The target is the fimbrial protein SthA from Enterobacteriaceae.

Target sequence: MKVNLLNGSVVVLLASLGSVTQATAANNEVTFVGSVLDTACTVTVNNGQSTVELGGTLKSDLAAQGDTGAPKTFSILLSGCPTDGPTAAYIKFSGETDGNNTYFKNTATSSAATNVAVLIKQGEHTVEVNDGNAAIMLPSAGGDVNVDYTAQLVATATGATKGAVSSTLTYNVSYQ

Starting minibinder sequence: SPEEEARRRSDAKMQALEDEALTSDDPERIARAFEELVQEIERRDPPDEQWLARARKGKEIALEEVRRERARRQQ

Predicted starting complex, target first:
Amino acid sequence: MKVNLLNGSVVVLLASLGSVTQATAANNEVTFVGSVLDTACTVTVNNGQSTVELGGTLKSDLAAQGDTGAPKTFSILLSGCPTDGPTAAYIKFSGETDGNNTYFKNTATSSAATNVAVLIKQGEHTVEVNDGNAAIMLPSAGGDVNVDYTAQLVATATGATKGAVSSTLTYNVSYQ
Amino acid sequence: SPEEEARRRSDAKMQALEDEALTSDDPERIARAFEELVQEIERRDPPDEQWLARARKGKEIALEEVRRERARRQQ
Repeated sequence: MKVNLLNGSVVVLLASLGSVTQATAANNEVTFVGSVLDTACTVTVNNGQSTVELGGTLKSDLAAQGDTGAPKTFSILLSGCPTDGPTAAYIKFSGETDGNNTYFKNTATSSAATNVAVLIKQGEHTVEVNDGNAAIMLPSAGGDVNVDYTAQLVATATGATKGAVSSTLTYNVSYQ
Repeated sequence: SPEEEARRRSDAKMQALEDEALTSDDPERIARAFEELVQEIERRDPPDEQWLARARKGKEIALEEVRRERARRQQ
């Protein structure tokens, strides 16, 4: 159970909280867990929603290795960047890999789909797991910069199976 | 005044070059946009030294990404 006890007071039973069961892994979603490592800009992922829902993907759309489901857009907003501040920002997404550093592993724990992972892109650029990504140039006048990404399911082998997909990513932002 | 109009055109050009560098996803285009921005800033009297240093750094960053992409293509 990843949530703290909701509250408490009576508490312990709280354990009751598991009752919300808070659907511990919503099917076909990516959850972002991030921290700000630098204070140049304020970083907001997916408009403040911690979860990107990928929706359902037909097993037949994932028949062969490399097949992808429908992409879902999410954004990262760098706001309040200072005038004459850093020249660029870099966003690094960290998580478990499926094979190489191209795919984020499906870490769903119940009824998990197999041979399926998550692919993230920034424009046409594939986002690499646990590695730096392309620089986001920041305006000399400061202000806000919005960066669009997509996430989608991807078959890692022939024979993807039905089931839940979940991946939890940590992001870190640095500046130059 | 003709001088004010020339200044306005130069200001617009510099902003357009920075905007291209901010919005392109092609690091070679980004590097070229910053190089042209550097040249345009250098023509001003006096040049804005803070902006000039920043544009030069932007060019350096973009050129490093060009090198990284070329290395990836050779794998």

All structures and binding changes here are computed predictions, not measurements.

## Step 1: Gln50Lys + Glu65Met

In the binder's third helix, Gln50 grazes target Asp84 and Glu65 grazes target Ala134. Carrying both changes, the binder probably binds more strongly than the starting design, and it becomes the best design so far. Lys50 stays near Asp84, and Met65 brushes target Ala135. Contact remains light, but charge attraction or a less polar side chain beside the alanines could help.

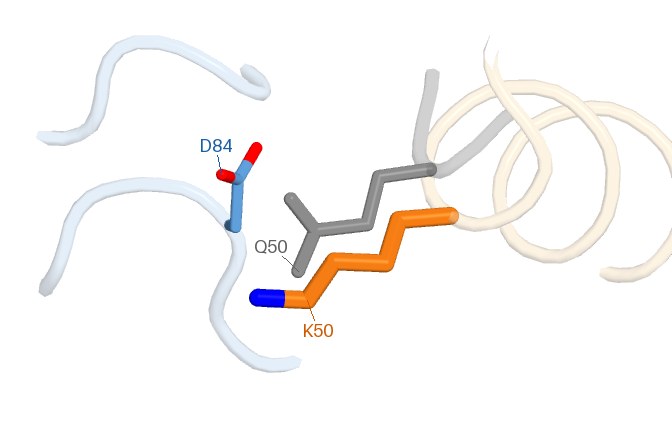
Gln50Lys beside Asp84, with the old side chain gray, the new one orange and target residues blue. Dashes in these pictures mark polar contacts in a single prediction; the description keeps to bonds found in a majority of the models.

## Step 2: Pro27Tyr

Binder Pro27, in helix 2, has no steady target contact. Predicted binding by the variant trails the best design so far by a wide margin. Tyr27 only skims target Ala134, while binder Leu22 loses target Met137, Leu138 and Pro139. New contacts from binder Glu18 and Ala21 apparently cannot compensate.

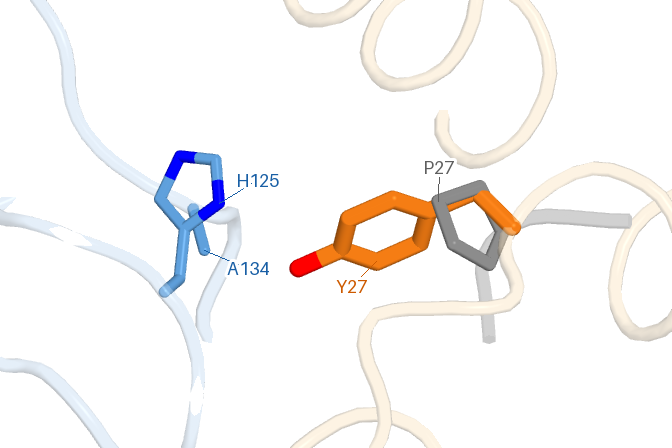
Pro27Tyr with target His125 and Ala134.

## Step 3: Lys57Arg + Arg72Val

In helix 3, Lys57 rests on target Thr87, and Arg72 lightly touches target His125 and Glu128. The predicted outcome is a loss of affinity. Arg57 adds a hydrogen bond to Thr87, but Val72 has no steady contact. Removing a positive charge near Glu128 may outweigh the new bond.

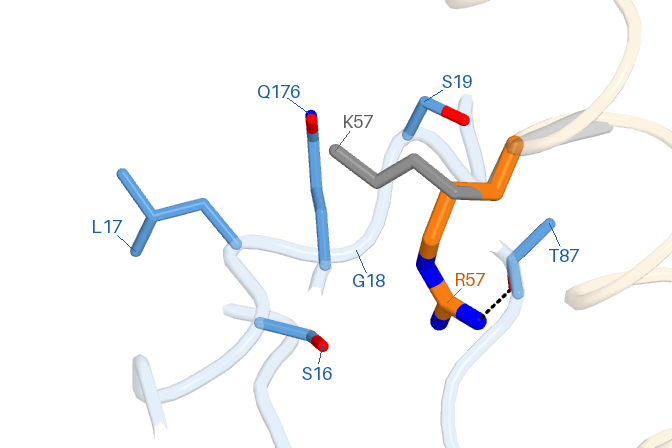
Lys57Arg near target Thr87 and Gln176, with the old binder laid onto the new pose.

## Step 4: Asp19Asn + Phe34Tyr

Asp19, in helix 1, makes no lasting target contact; Phe34, in helix 2, lies against target Met137. Predicted affinity rises, and both changes are carried forward. Asn19 remains off the interface and Tyr34 keeps Met137, so the contacts do not explain the gain.

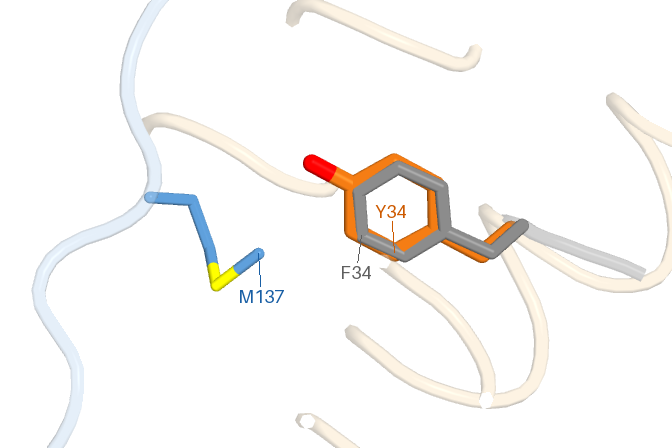
Phe34Tyr beside target Met137.

## Step 5: Glu18Leu + Arg54Ile

Binder Glu18 hydrogen-bonds to target Ser140, including its backbone. Arg54, in helix 3, touches Ser140 and bonds to the backbone of target Gly85, Pro86 and Leu138. With these changes, the binder is probably far weaker, and no reliable bound arrangement emerges. Neither hydrocarbon side chain can form hydrogen bonds, which likely leaves both target loops unanchored.

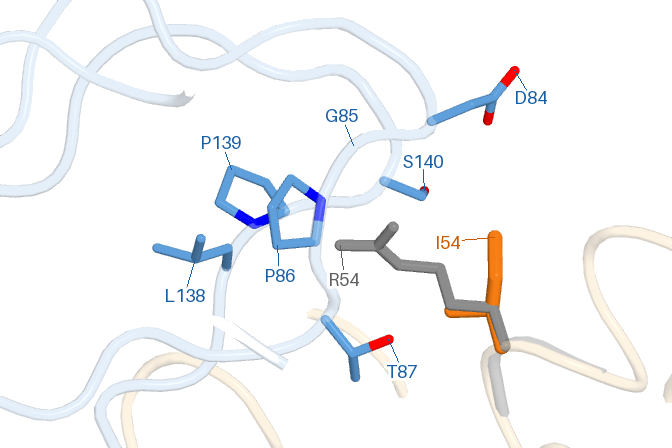
Arg54Ile laid onto the earlier pose, with target Gly85, Pro86, Leu138 and Ser140.

## Step 6: Ile61Thr

Ile61, in helix 3, nestles against target Thr87, Ala88, Met137 and Gln176. Modelled binding falls far behind the best design so far. Thr61 retains only Met137, suggesting that it is too small and polar to fill this space.

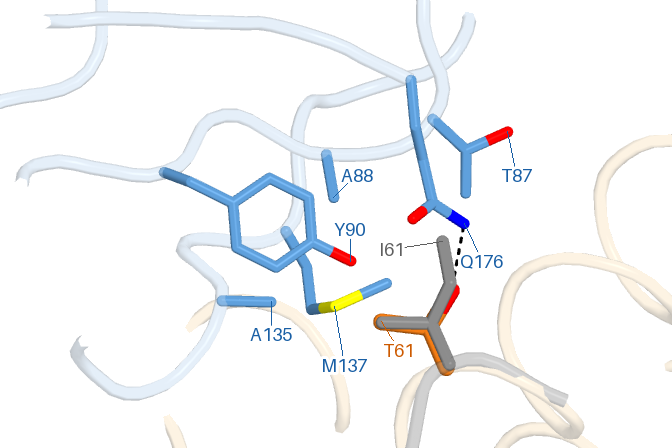
Ile61Thr among target Thr87, Ala88, Met137 and Gln176.

## Step 7: Lys50Ile + Gly58Asp

Binder Lys50 now forms a salt bridge with target Asp84, while Gly58 sits just within reach of target Thr87 and Met137. The prediction is a large loss of affinity. Ile50 loses Asp84, Asp58 presses on Thr87 and Met137, and the binder shifts. The broken bridge, a charge crowded against methionine, or both may be responsible.

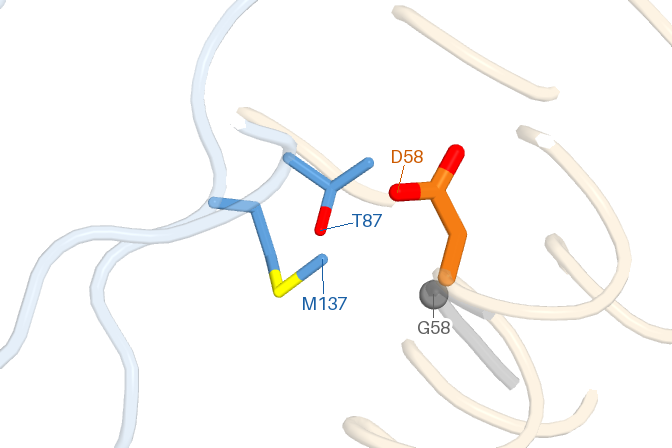
Gly58Asp with target Thr87 and Met137.

## Step 8: Ala21Glu + Leu22Glu

In helix 1, Ala21 grazes target Met137, and Leu22 covers target Met137, Leu138 and Pro139. Expected affinity drops sharply, and the binder cannot be placed with confidence. Two carboxylates are probably costly to bury against this hydrophobic patch.

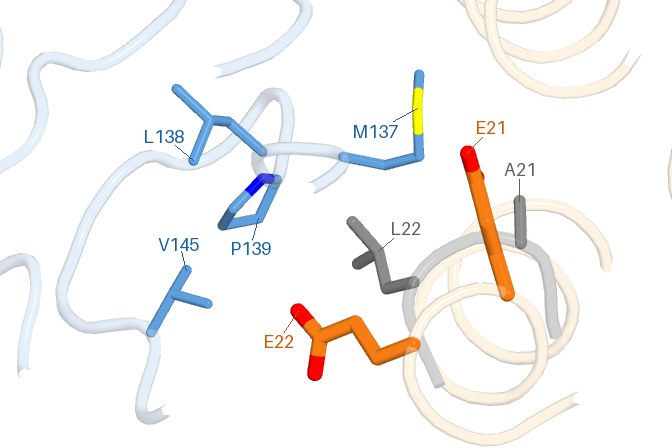
Ala21Glu + Leu22Glu laid onto the earlier pose, with target Met137, Leu138 and Pro139.

## Step 9: Leu22Val + Lys57Gln

Binder Leu22 covers that same patch, and Lys57 lies against target Thr87 and Gln176. This variant probably binds about as well as the best design so far, which stays in place. Val22 keeps the patch, while Gln57 loses Gln176 but hydrogen-bonds to Thr87. Binder Glu18 and Arg54 gain contacts with target Pro139, so small gains and losses may cancel.

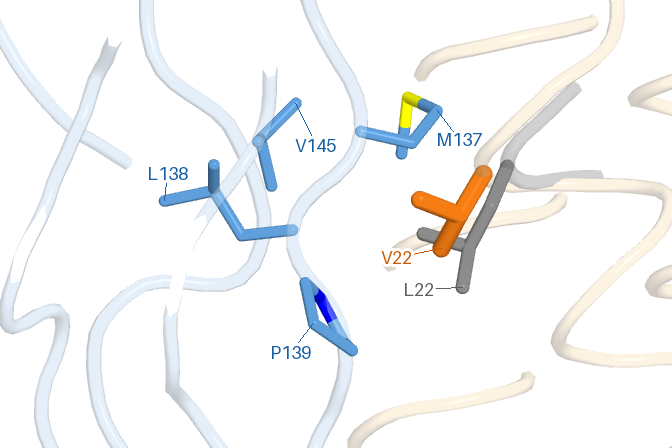
Leu22Val against target Met137, Leu138 and Pro139.

## Step 10: Arg54Met + Glu69Asp

Binder Arg54 bonds to the target backbone at Gly85, Pro86 and Leu138; Glu69, further along helix 3, brushes target His125. Predicted binding is much poorer, with no dependable docking. Methionine is long and flexible but lacks arginine's hydrogen-bond donors, a likelier cause than shortening the peripheral Glu69.

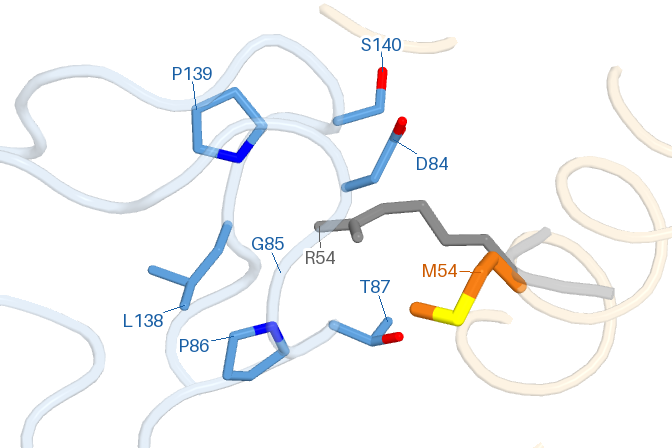
Arg54Met laid onto the earlier pose, with target Gly85, Pro86 and Leu138.

## Step 11: Leu22Met + Arg54Phe

Binder Leu22 sits on the target's Met137 patch, and Arg54 links the two target loops. The computed outcome is a steep loss of affinity, with the binder's placement uncertain. A phenyl ring cannot supply those backbone bonds either. The repeated losses point to Arg54, although it is never changed alone.

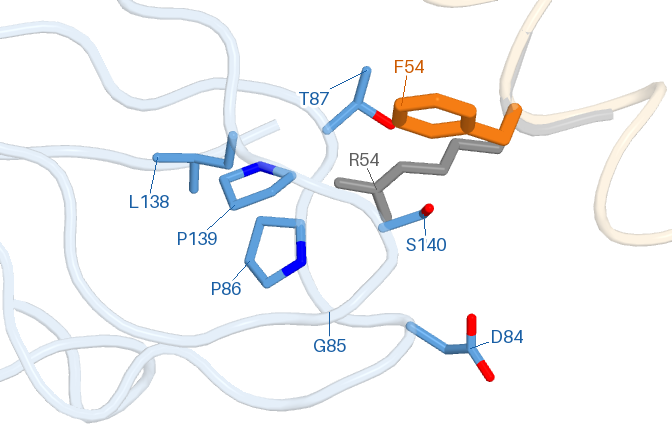
Arg54Phe laid onto the earlier pose, with target Gly85, Pro86 and Leu138.

## Step 12: Pro27Tyr

Binder Pro27 still lacks steady target contact, but the design now includes Asn19 and Tyr34. Predicted affinity is raised, making this the best design so far. Tyr27 settles against target His125, Ala134 and Ala135 and hydrogen-bonds to the Ala135 backbone. Binder Asp25 also reaches target Glu124, and Met65 meets Ala134. The contrast with step 2 suggests that the step 4 changes let the ring fit without dislodging binder Leu22.

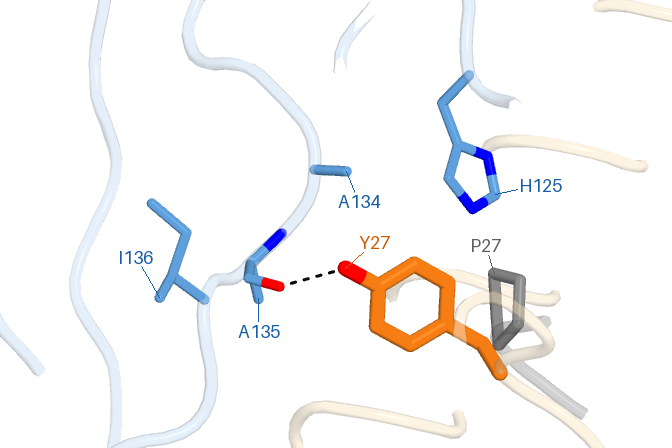
Pro27Tyr with target His125, Ala134 and Ala135.

## Step 13: Lys57Tyr

Binder Lys57 lies along target Thr87 and Gln176. Carrying tyrosine here, the binder is probably much weaker, and it finds no convincing bound position. Lysine, arginine and glutamine all dock against Thr87, so the rigid ring may be too bulky.

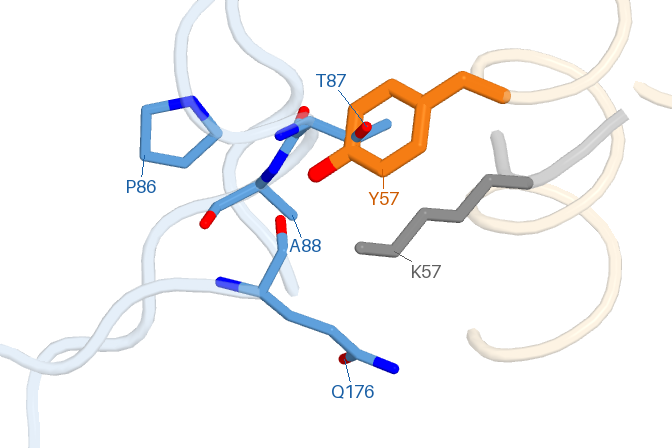
Lys57Tyr laid onto the earlier pose, with target Thr87 and Gln176.

## Step 14: Tyr27Arg + Lys50Asp

Binder Tyr27 contacts target His125, Ala134 and Ala135, and Lys50 pairs with target Asp84. Modelled binding trails the best design so far badly, and the complex is poorly defined. Arg27 gives up the aromatic ring, and Asp50 would face a like charge; either could contribute.

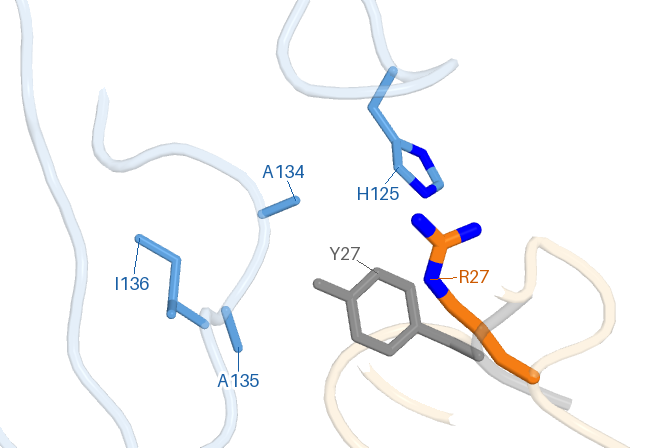
Tyr27Arg laid onto the earlier pose, with target His125, Ala134 and Ala135.

## Step 15: Trp51Tyr

Trp51, in helix 3, makes glancing contact with target Ser140. The prediction is essentially no change in affinity, and Trp51 stays. Tyr51 rests more fully on Ser140, but this edge position seems to accept either ring.

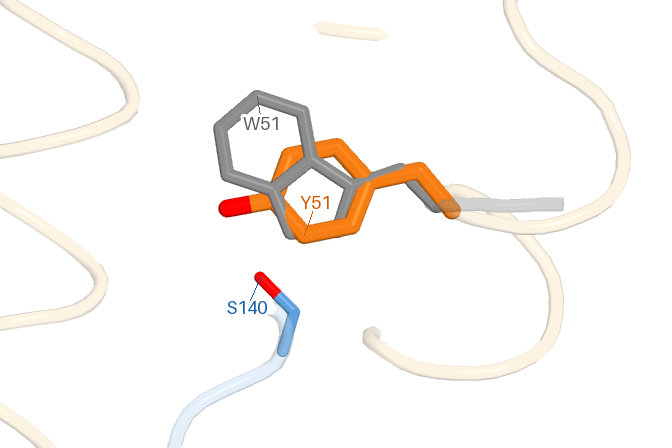
Trp51Tyr beside target Ser140.

## Step 16: Glu18Asn

Glu18, in helix 1, hydrogen-bonds to target Ser140 and its backbone. Expected affinity is greatly lowered. The binder shifts: Asn18 lands on target Met137, binder Asp11 bonds to Ser140, and binder Leu22 leaves its patch. The shorter, neutral side chain apparently cannot hold helix 1 in register.

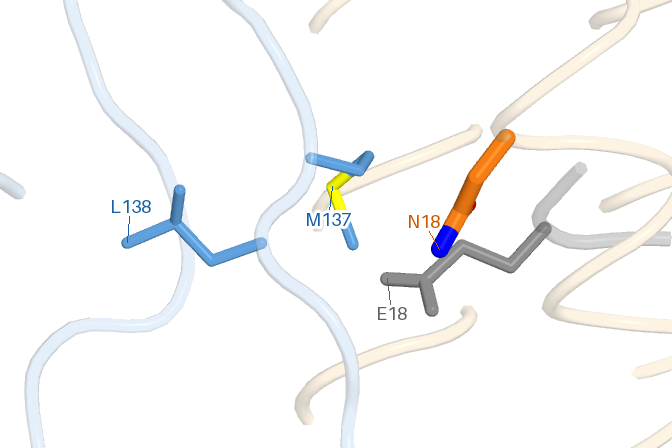
Glu18Asn with target Met137 and Leu138, the old binder laid onto the new pose.

## The final design

The best design overall comes from step 12 and carries Asp19Asn + Pro27Tyr + Phe34Tyr + Gln50Lys + Glu65Met. It is predicted to bind far better than the start, with a confidently modelled interface.

Final sequence: SPEEEARRRSDAKMQALENEALTSDDYERIARAYEELVQEIERRDPPDEKWLARARKGKEIALEMVRRERARRQQ

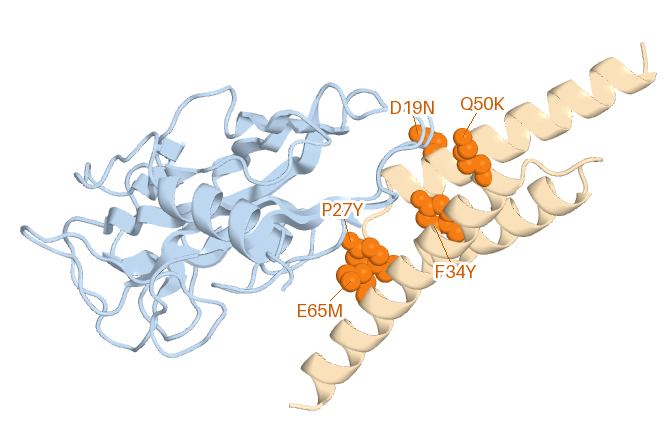
The final complex, target pale blue and binder pale orange, with side chains that differ from the start as orange spheres.

## What this target wants

The predictions favor hydrophobic cover around target Met137: leucine or perhaps valine at binder position 22, an aromatic ring at 34 and isoleucine at 61. Beside this core, they favor binder Glu18 bonding to target Ser140 and binder Arg54 bonding to the backbone of two target loops. Binder position 57 suits a flexible polar side chain against target Thr87.

At the edges, the favored design pairs binder Lys50 and Arg72 with target Asp84 and Glu128. Binder Met65 and Tyr27 cover target Ala134 and Ala135, though Tyr27 helps only with the step 4 changes present.

The predictions argue against threonine at binder position 61, tyrosine at 57 and asparagine at 18. From paired changes, they also suggest avoiding nonpolar replacements for Arg54 and acidic side chains facing the target's Met137 patch or Asp84.